# Reading a nanobody interface through its substitutions

The target was a WYL domain-containing protein, or possibly one domain of it: MNVYEALAEMRRLSEEDRSFSFSFMSYNPTKGTSDGIVYVRRGVLRHRETKEHNKNADLIEGYTDLETGEPRRFYQPLLMTFNGQKLILV

The starting binder was a nanobody (VHH) of 123 residues: EVQLVESGGGLVQAGGSLRLFCAASGFTIRGEIMSWLRQAPGKRREWVALIFGGGTANYADSVKDRFTISRDNAKNTVSLQMNSLKPEDTAIYFCARVNLKARGPREKLLDYWGQGTQVTVSS

This is the structural model for those sequences.
Amino acid sequence: MNVYEALAEMRRLSEEDRSFSFSFMSYNPTKGTSDGIVYVRRGVLRHRETKEHNKNADLIEGYTDLETGEPRRFYQPLLMTFNGQKLILV
Amino acid sequence: EVQLVESGGGLVQAGGSLRLFCAASGFTIRGEIMSWLRQAPGKRREWVALIFGGGTANYADSVKDRFTISRDNAKNTVSLQMNSLKPEDTAIYFCARVNLKARGPREKLLDYWGQGTQVTVSS
């Protein structure tokens, strides 16, 4: 499964109010560093805005961590796993 | 014109080592996230290693502790030191830049990559 396929499935499940697990590499763009891999046991993607920010924004997905209730974000190219499956960069 | 050119591939016996190089031109790698991928015969392309602009590196589990990615911003190069090579490491190895920005009609997660260099590990 590649990252594009995983992102599409994550969106589909989120529209059905169904959670999934995933992991990604954290990224601090100011320092150019990563604090390691973040694991999300139960998450859903947040509603995607269709306005100006999606056209020129970073390749970011917003999600809610259902175990903490916290809204979080990840960079699409840094997605590592989805429902236990390792992902390929395309 | 942007180019990534891989080199250093070849034939090596199992247990041996190789060092791959990726020379970038047309852009500076400073601050960019750079990666190595590989494709074995009959398989999909898979991620091998990634290095952030600040030098932090991440690896696929299959190569962890055997491979080391590094960058030389002054020479505009990325390298991959491959130790303790196994026959399953046989593949074409590609250098690529990770794209963090939405651009154009189809967003590409890897916006520049090279033609690859062959690594063959004999048993």

Residues are numbered sequentially along each chain, without an antibody numbering scheme. All structures and outcomes described here were predicted by a model, and none was measured in an experiment.

The site combined strands, loops and helices. The binder's CDR2 lay against target M25, Y27 and the loop from G32 to S34, while CDR1 also reached target Y27. CDR3 covered target Y75 to P77 and the helical residues V3, Y4 and L59. The framework took part as well, with binder L37, R44 and W47 meeting a surface that included target M80, I88 and L89.

Each mutant was built on the running best, initially the starting design, and then compared with it.

## CDR2 and CDR3 around target Y27

The first mutant combined F52N and L100T. Binder F52 had rested against target M25, Y27, S34 and L78. Binder L100 had touched target Y27, Y75 and P77 and shared a backbone hydrogen bond with target L59. Predicted binding after these substitutions deteriorated sharply, and the model could not place the binder reliably. Replacing two hydrophobic side chains with smaller polar ones probably removed important packing, although the loss could not be divided between them.

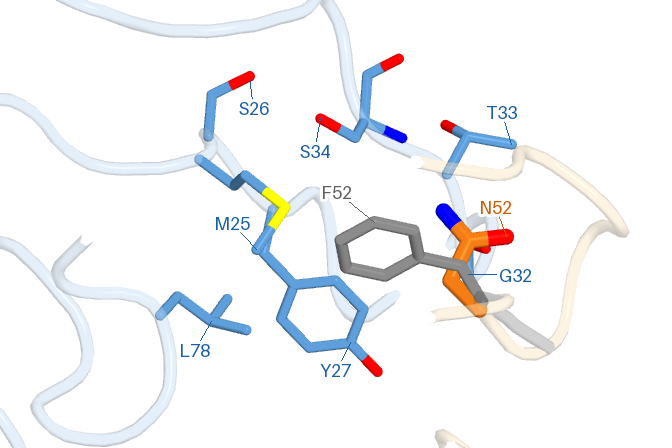
F52N is shown on the earlier design's pose, with the old side chain in gray, the new one in orange and target residues, including M25, Y27, S34 and L78, in blue. Dashes in these pictures mark polar contacts in a single prediction; the discussion ignores those that don't recur across predictions.

L100E changed only the leucine that lay against target Y27, Y75 and P77. When it was introduced into the running best, modelled binding was greatly weakened. No dependable pose emerged, so the new contacts were unknown. A carboxylate is costly to remove from water, and this patch of rings probably offered little in return.

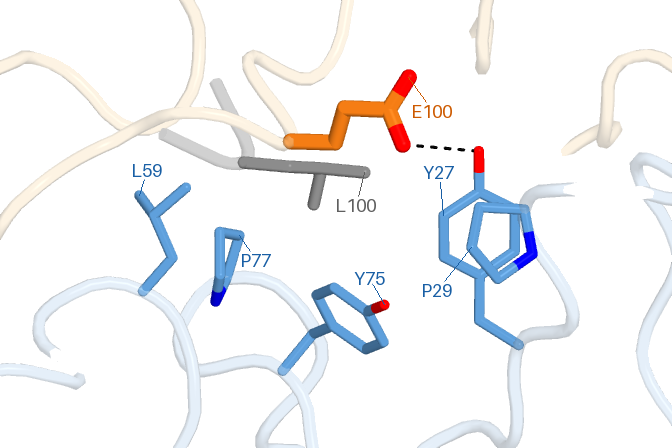
L100E is shown with target Y27, L59, Y75 and P77.

G54T added a side chain to a CDR2 glycine whose backbone had been hydrogen-bonded to that of target G32. Computationally, this mutant bound unfavorably compared with the running best, and its position on the target was uncertain. Glycine can adopt backbone angles that are difficult for a β-branched residue, so threonine may have distorted the turn or crowded the target loop.

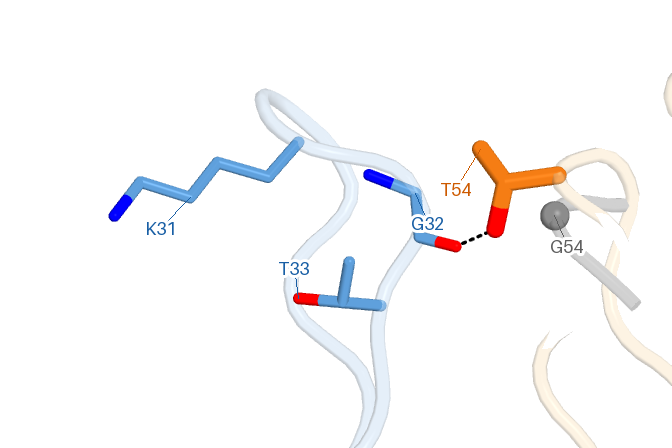
G54T is shown beside target K31, G32 and T33.

L100R put a long, positively charged side chain in place of the leucine touching target Y27, Y75 and P77. Set against the running best, its predicted binding was inferior, and there was no trustworthy arrangement to inspect. Arginine cost less than glutamate had, but losses with both charges suggested that the patch preferred a nonpolar partner.

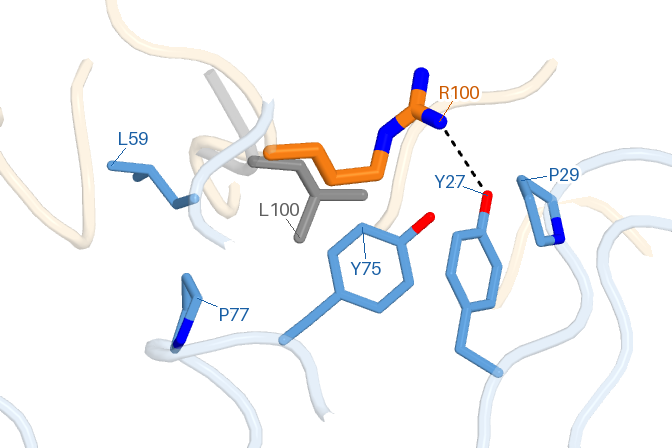
L100R is shown with target Y27, L59, Y75 and P77.

## The binder's loops, from target Y27 to L89

In CDR1, I33M replaced an isoleucine that had leaned on target Y27. Following this substitution, the modelled complex showed impaired binding and no well-defined pose. Both residues are hydrophobic, so the difference may have lain in shape, with the flexible methionine fitting less well than the compact, branched isoleucine.

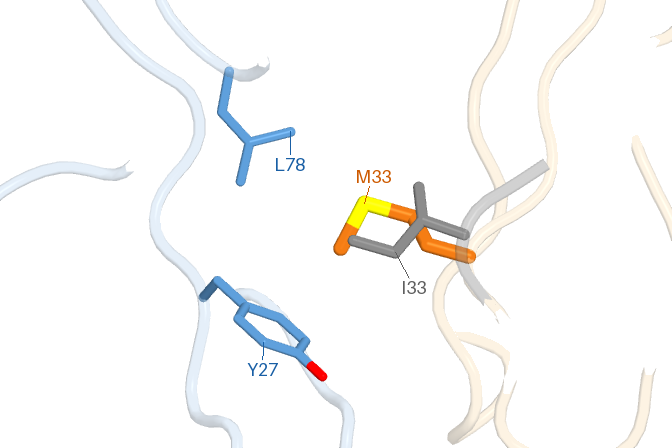
I33M is shown near target Y27 and L78.

The next mutant paired G53A with L110D. Binder G53 had only grazed target G32, while binder L110 had packed against target L89. Computed binding after the pair deteriorated, and the binder's placement was unresolved. Putting aspartate against a leucine was a plausible cause, but the alanine could also have contributed.

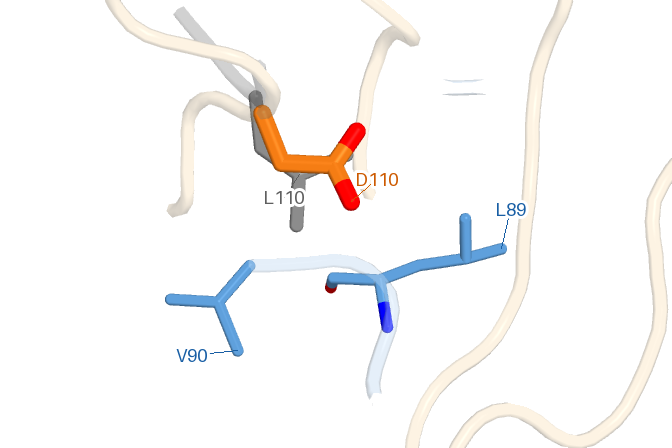
L110D is shown with target L89 and V90.

F52M exchanged the aromatic ring contacting target M25, Y27, S34 and L78 for a flexible nonpolar chain. When it entered the running best, predicted binding was severely weakened, and the model settled on no reliable complex. This single substitution showed that position 52 was sensitive in its own right. Hydrophobicity alone seemed insufficient, and the broad, flat ring probably supplied the fit.

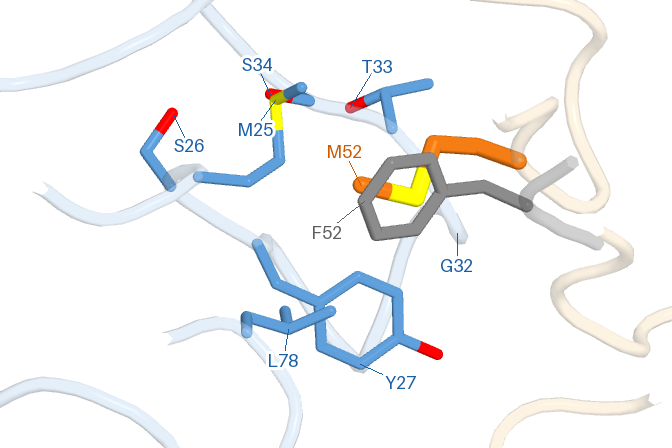
F52M is shown among target M25, Y27, S34 and L78.

G53P and E107P placed prolines in CDR2 and CDR3. Binder G53 had made marginal contact with target G32, while binder E107 had touched target L59 and hydrogen-bonded through its backbone to target Y4. Computationally, the binder carrying both bound favorably compared with the running best. P53 now packed against target Y27 and G32, and P107 kept the contacts that glutamate had made. Added packing or stiffer loops could have explained the gain, but neither substitution was tested alone. Both were carried forward.

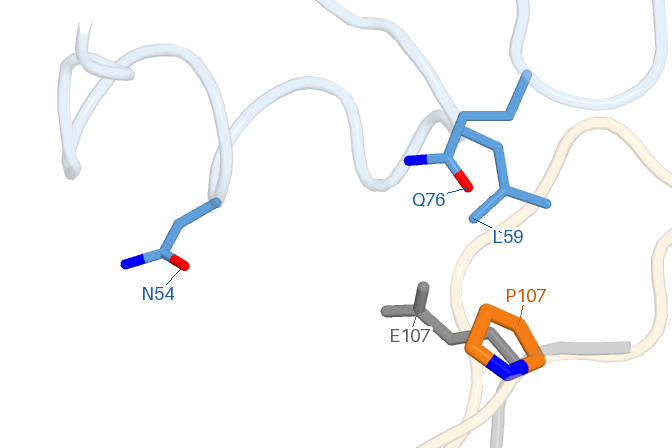
E107P is shown with target N54, L59 and Q76.

## CDR3 beside target L59

L100P replaced the leucine that contacted target Y27, Y75 and P77 and formed a backbone hydrogen bond with target L59. Against the new running best, its modelled binding was found to be inferior. P100 merely brushed target L59, and binder P53 lost its contact with target Y27. Although nonpolar, proline probably lacked the reach to fill the leucine's space, and it may also have bent the loop.

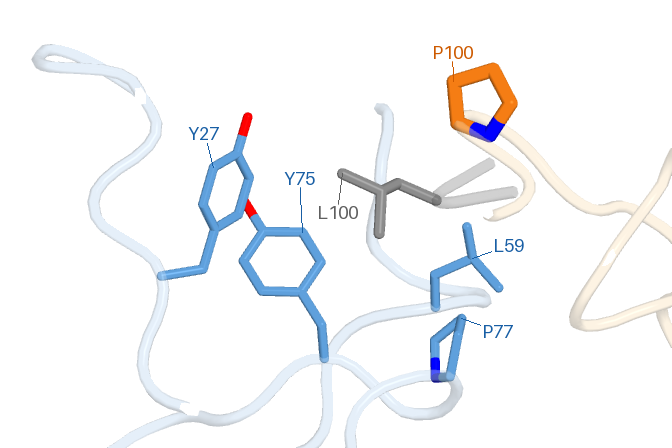
L100P is shown with target Y27, L59, Y75 and P77.

A102V enlarged a residue that touched target L59 and shared a backbone hydrogen bond with target A57. Following the substitution, the complex showed essentially unchanged predicted binding. V102 made the same contacts, which suggested that the extra methyl groups found nothing useful to do. The running best kept alanine.

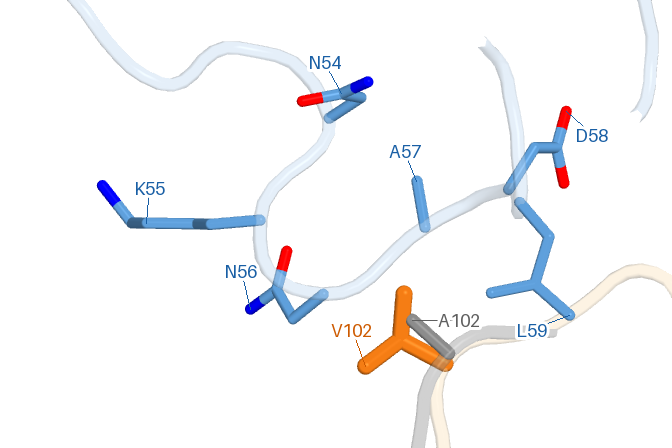
A102V is shown along the target segment from N54 to L59.

## The strand at target M25

L50H introduced a polar ring where a CDR2 leucine had rested on target M25. Predicted binding after this substitution improved. H50 still touched target M25, while binder F52 lost its contact with target L78, so the contacts did not explain the gain. Histidine's flat shape or polarity may have suited the local environment. H50 joined the two prolines in the running best.

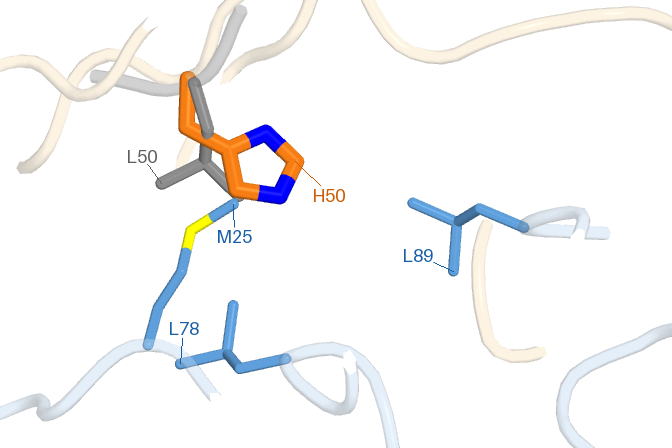
L50H is shown with target M25, L78 and L89.

## The edge at target D58, and CDR1

K101S shortened a lysine that had packed against target D58, formed a salt bridge with it and hydrogen-bonded to the backbone of target N56. When it was introduced, computed binding was left essentially unchanged. S101 only skimmed target N56 and L59. The backbone bonds from binder L100 and A102 to target L59 and A57 disappeared, as did the contact between binder P107 and target L59, while binder L109 gained one with target V90. The salt bridge may have contributed little, as is common when water competes for the charges. Lysine was retained.

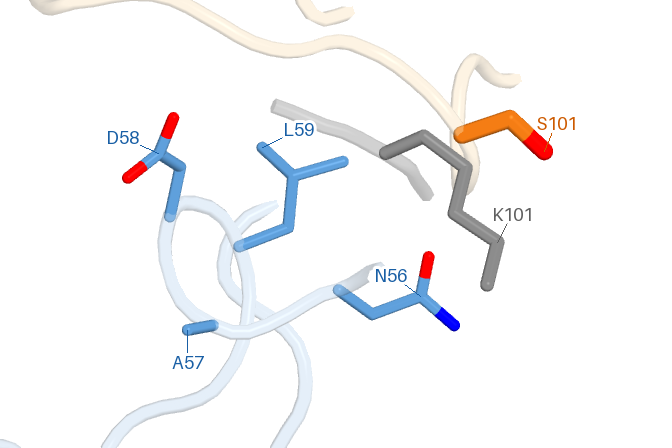
K101S is shown beside target N56, A57, D58 and L59.

Another mutant combined I33F with K101T. Binder I33 by then touched target Y27 and L78, and binder K101 engaged target N56 and D58. Computationally, this binder bound very unfavorably compared with the running best. F33 kept target L78 but lost Y27, and T101 touched only target N56. Binder P53 lost its contact with target G32, and the backbone bonds of binder L100 and A102 again disappeared. Since serine had been tolerated at 101, the bulky phenylalanine was the likelier cause, though threonine could not be excluded.

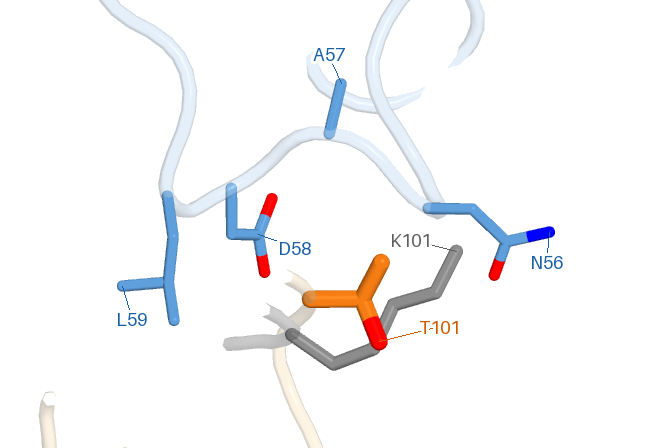
K101T is shown beside target N56, A57, D58 and L59.

## CDR3 between the target's termini

L109Y replaced a leucine that lay against target V3, Y4, P77 and L89 and made a backbone hydrogen bond to target Y4. Set against the running best, this mutant's predicted binding was superior. Y109 packed against target V3, Y4, L7, L59, Q76, P77 and V90. It also hydrogen-bonded to target Q76 and shared a backbone bond with target V90. The earlier bond to target Y4 and contact with target L89 were gone, and binder V98 no longer touched target P77. Tyrosine probably filled a broad hollow more fully while offering a polar group to the glutamine. It was carried forward.

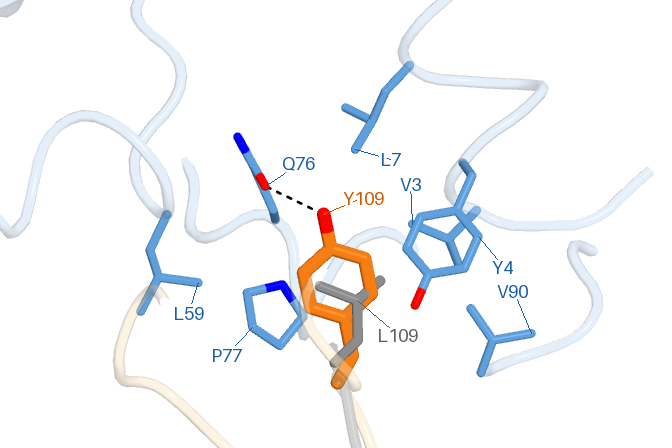
L109Y is shown among target V3, Y4, L7, L59, Q76, P77 and V90.

## CDR2 along target M25 to G36

H50L restored leucine in place of the histidine touching target M25, now with Y109 present. Following this reversal, the modelled complex showed impaired binding. L50 still contacted target M25, but packing shifted elsewhere. Binder V98 and Y109 gained contacts with target P77 and L89, respectively, while binder I33 lost target L78 and binder L37 and W47 lost target L89. Histidine was thus preferred in both backgrounds, perhaps through a subtle effect on how the binder sat, and it stayed.

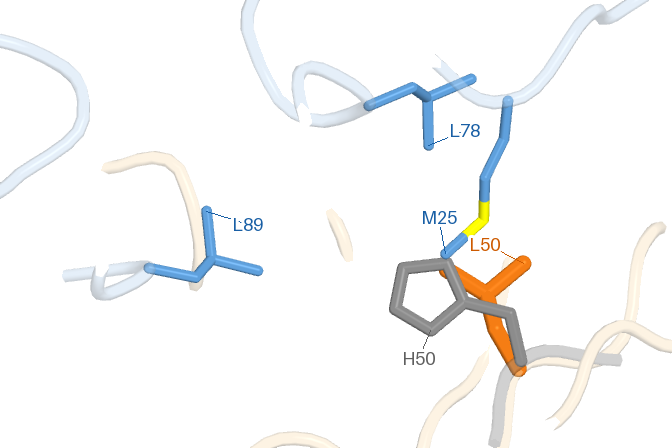
H50L is shown with target M25, L78 and L89.

N58H altered an asparagine that touched target M25 and G36 and hydrogen-bonded to target S34. Predicted binding after the substitution remained comparable. H58 kept those interactions, adding packing against target S34 and hydrogen bonds to the backbone of target S34 and G36. Binder H50 took over from I33 in contacting target L78, and binder V98 regained target P77. The new bonds may only have repaid the cost of displacing water, a reason to be wary of judging a mutant by its contacts alone. Asparagine was kept.

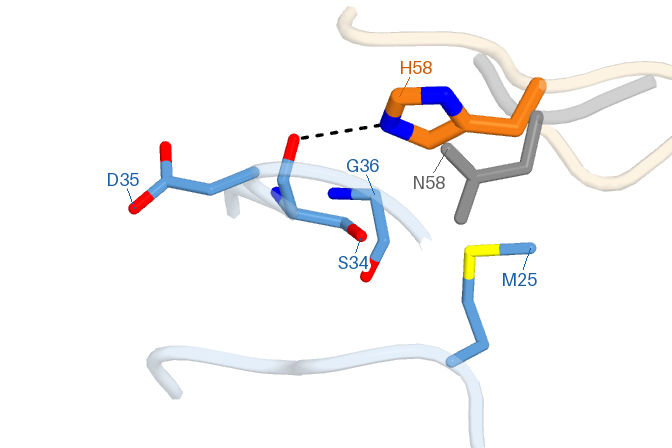
N58H is shown with target M25, S34, D35 and G36.

G55Q added a polar side chain to a glycine that had scarcely reached target G32. When it was introduced into the running best, modelled binding stayed about the same. Q55 made no persistent contact with the target and probably pointed into solvent. The substitution was not carried forward.

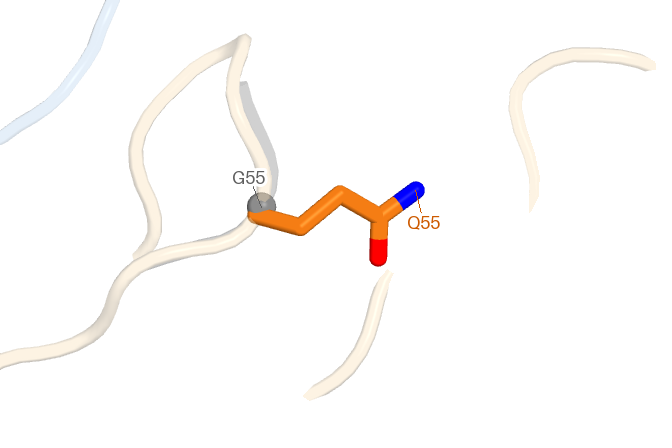
G55Q is shown with no target residue close enough to be drawn.

## What the target wanted from a binder

The best design overall carried L50H, G53P, E107P and L109Y. Its predicted binding was far better than that of the starting design, and its interface was modelled with confidence.

Its sequence was: EVQLVESGGGLVQAGGSLRLFCAASGFTIRGEIMSWLRQAPGKRREWVAHIFPGGTANYADSVKDRFTISRDNAKNTVSLQMNSLKPEDTAIYFCARVNLKARGPRPKYLDYWGQGTQVTVSS

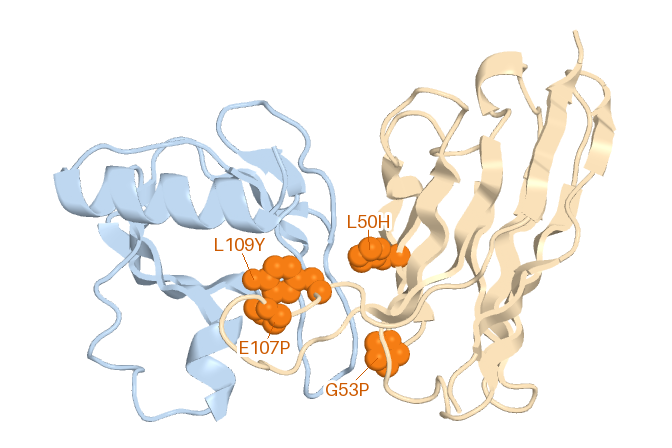
The whole final complex is shown with the target in pale blue, the binder in pale orange and the side chains that differ from the start as orange spheres.

The predictions favored closely fitted hydrophobic side chains around target Y27: an aromatic ring at binder position 52, leucine at 100 and isoleucine at 33. They preferred tyrosine to leucine at 109, where it could span target V3 to V90 and bond to target Q76, and histidine to leucine at 50, against target M25. Prolines at 53 and 107 were favored as a pair, and glycine was preferred to threonine at 54. Binder L110 and the framework residues L37, R44, R45 and W47 completed the surface around target L89, although those framework positions were never varied.

The predictions argued against charge or proline at binder position 100 and against methionine at 33 or 52. Phenylalanine at 33 and aspartate at 110 were also suspect, though each was seen only alongside another substitution. K101S, A102V, N58H and G55Q were tolerated without predicted gain, so those positions appeared to allow more freedom than the hydrophobic center.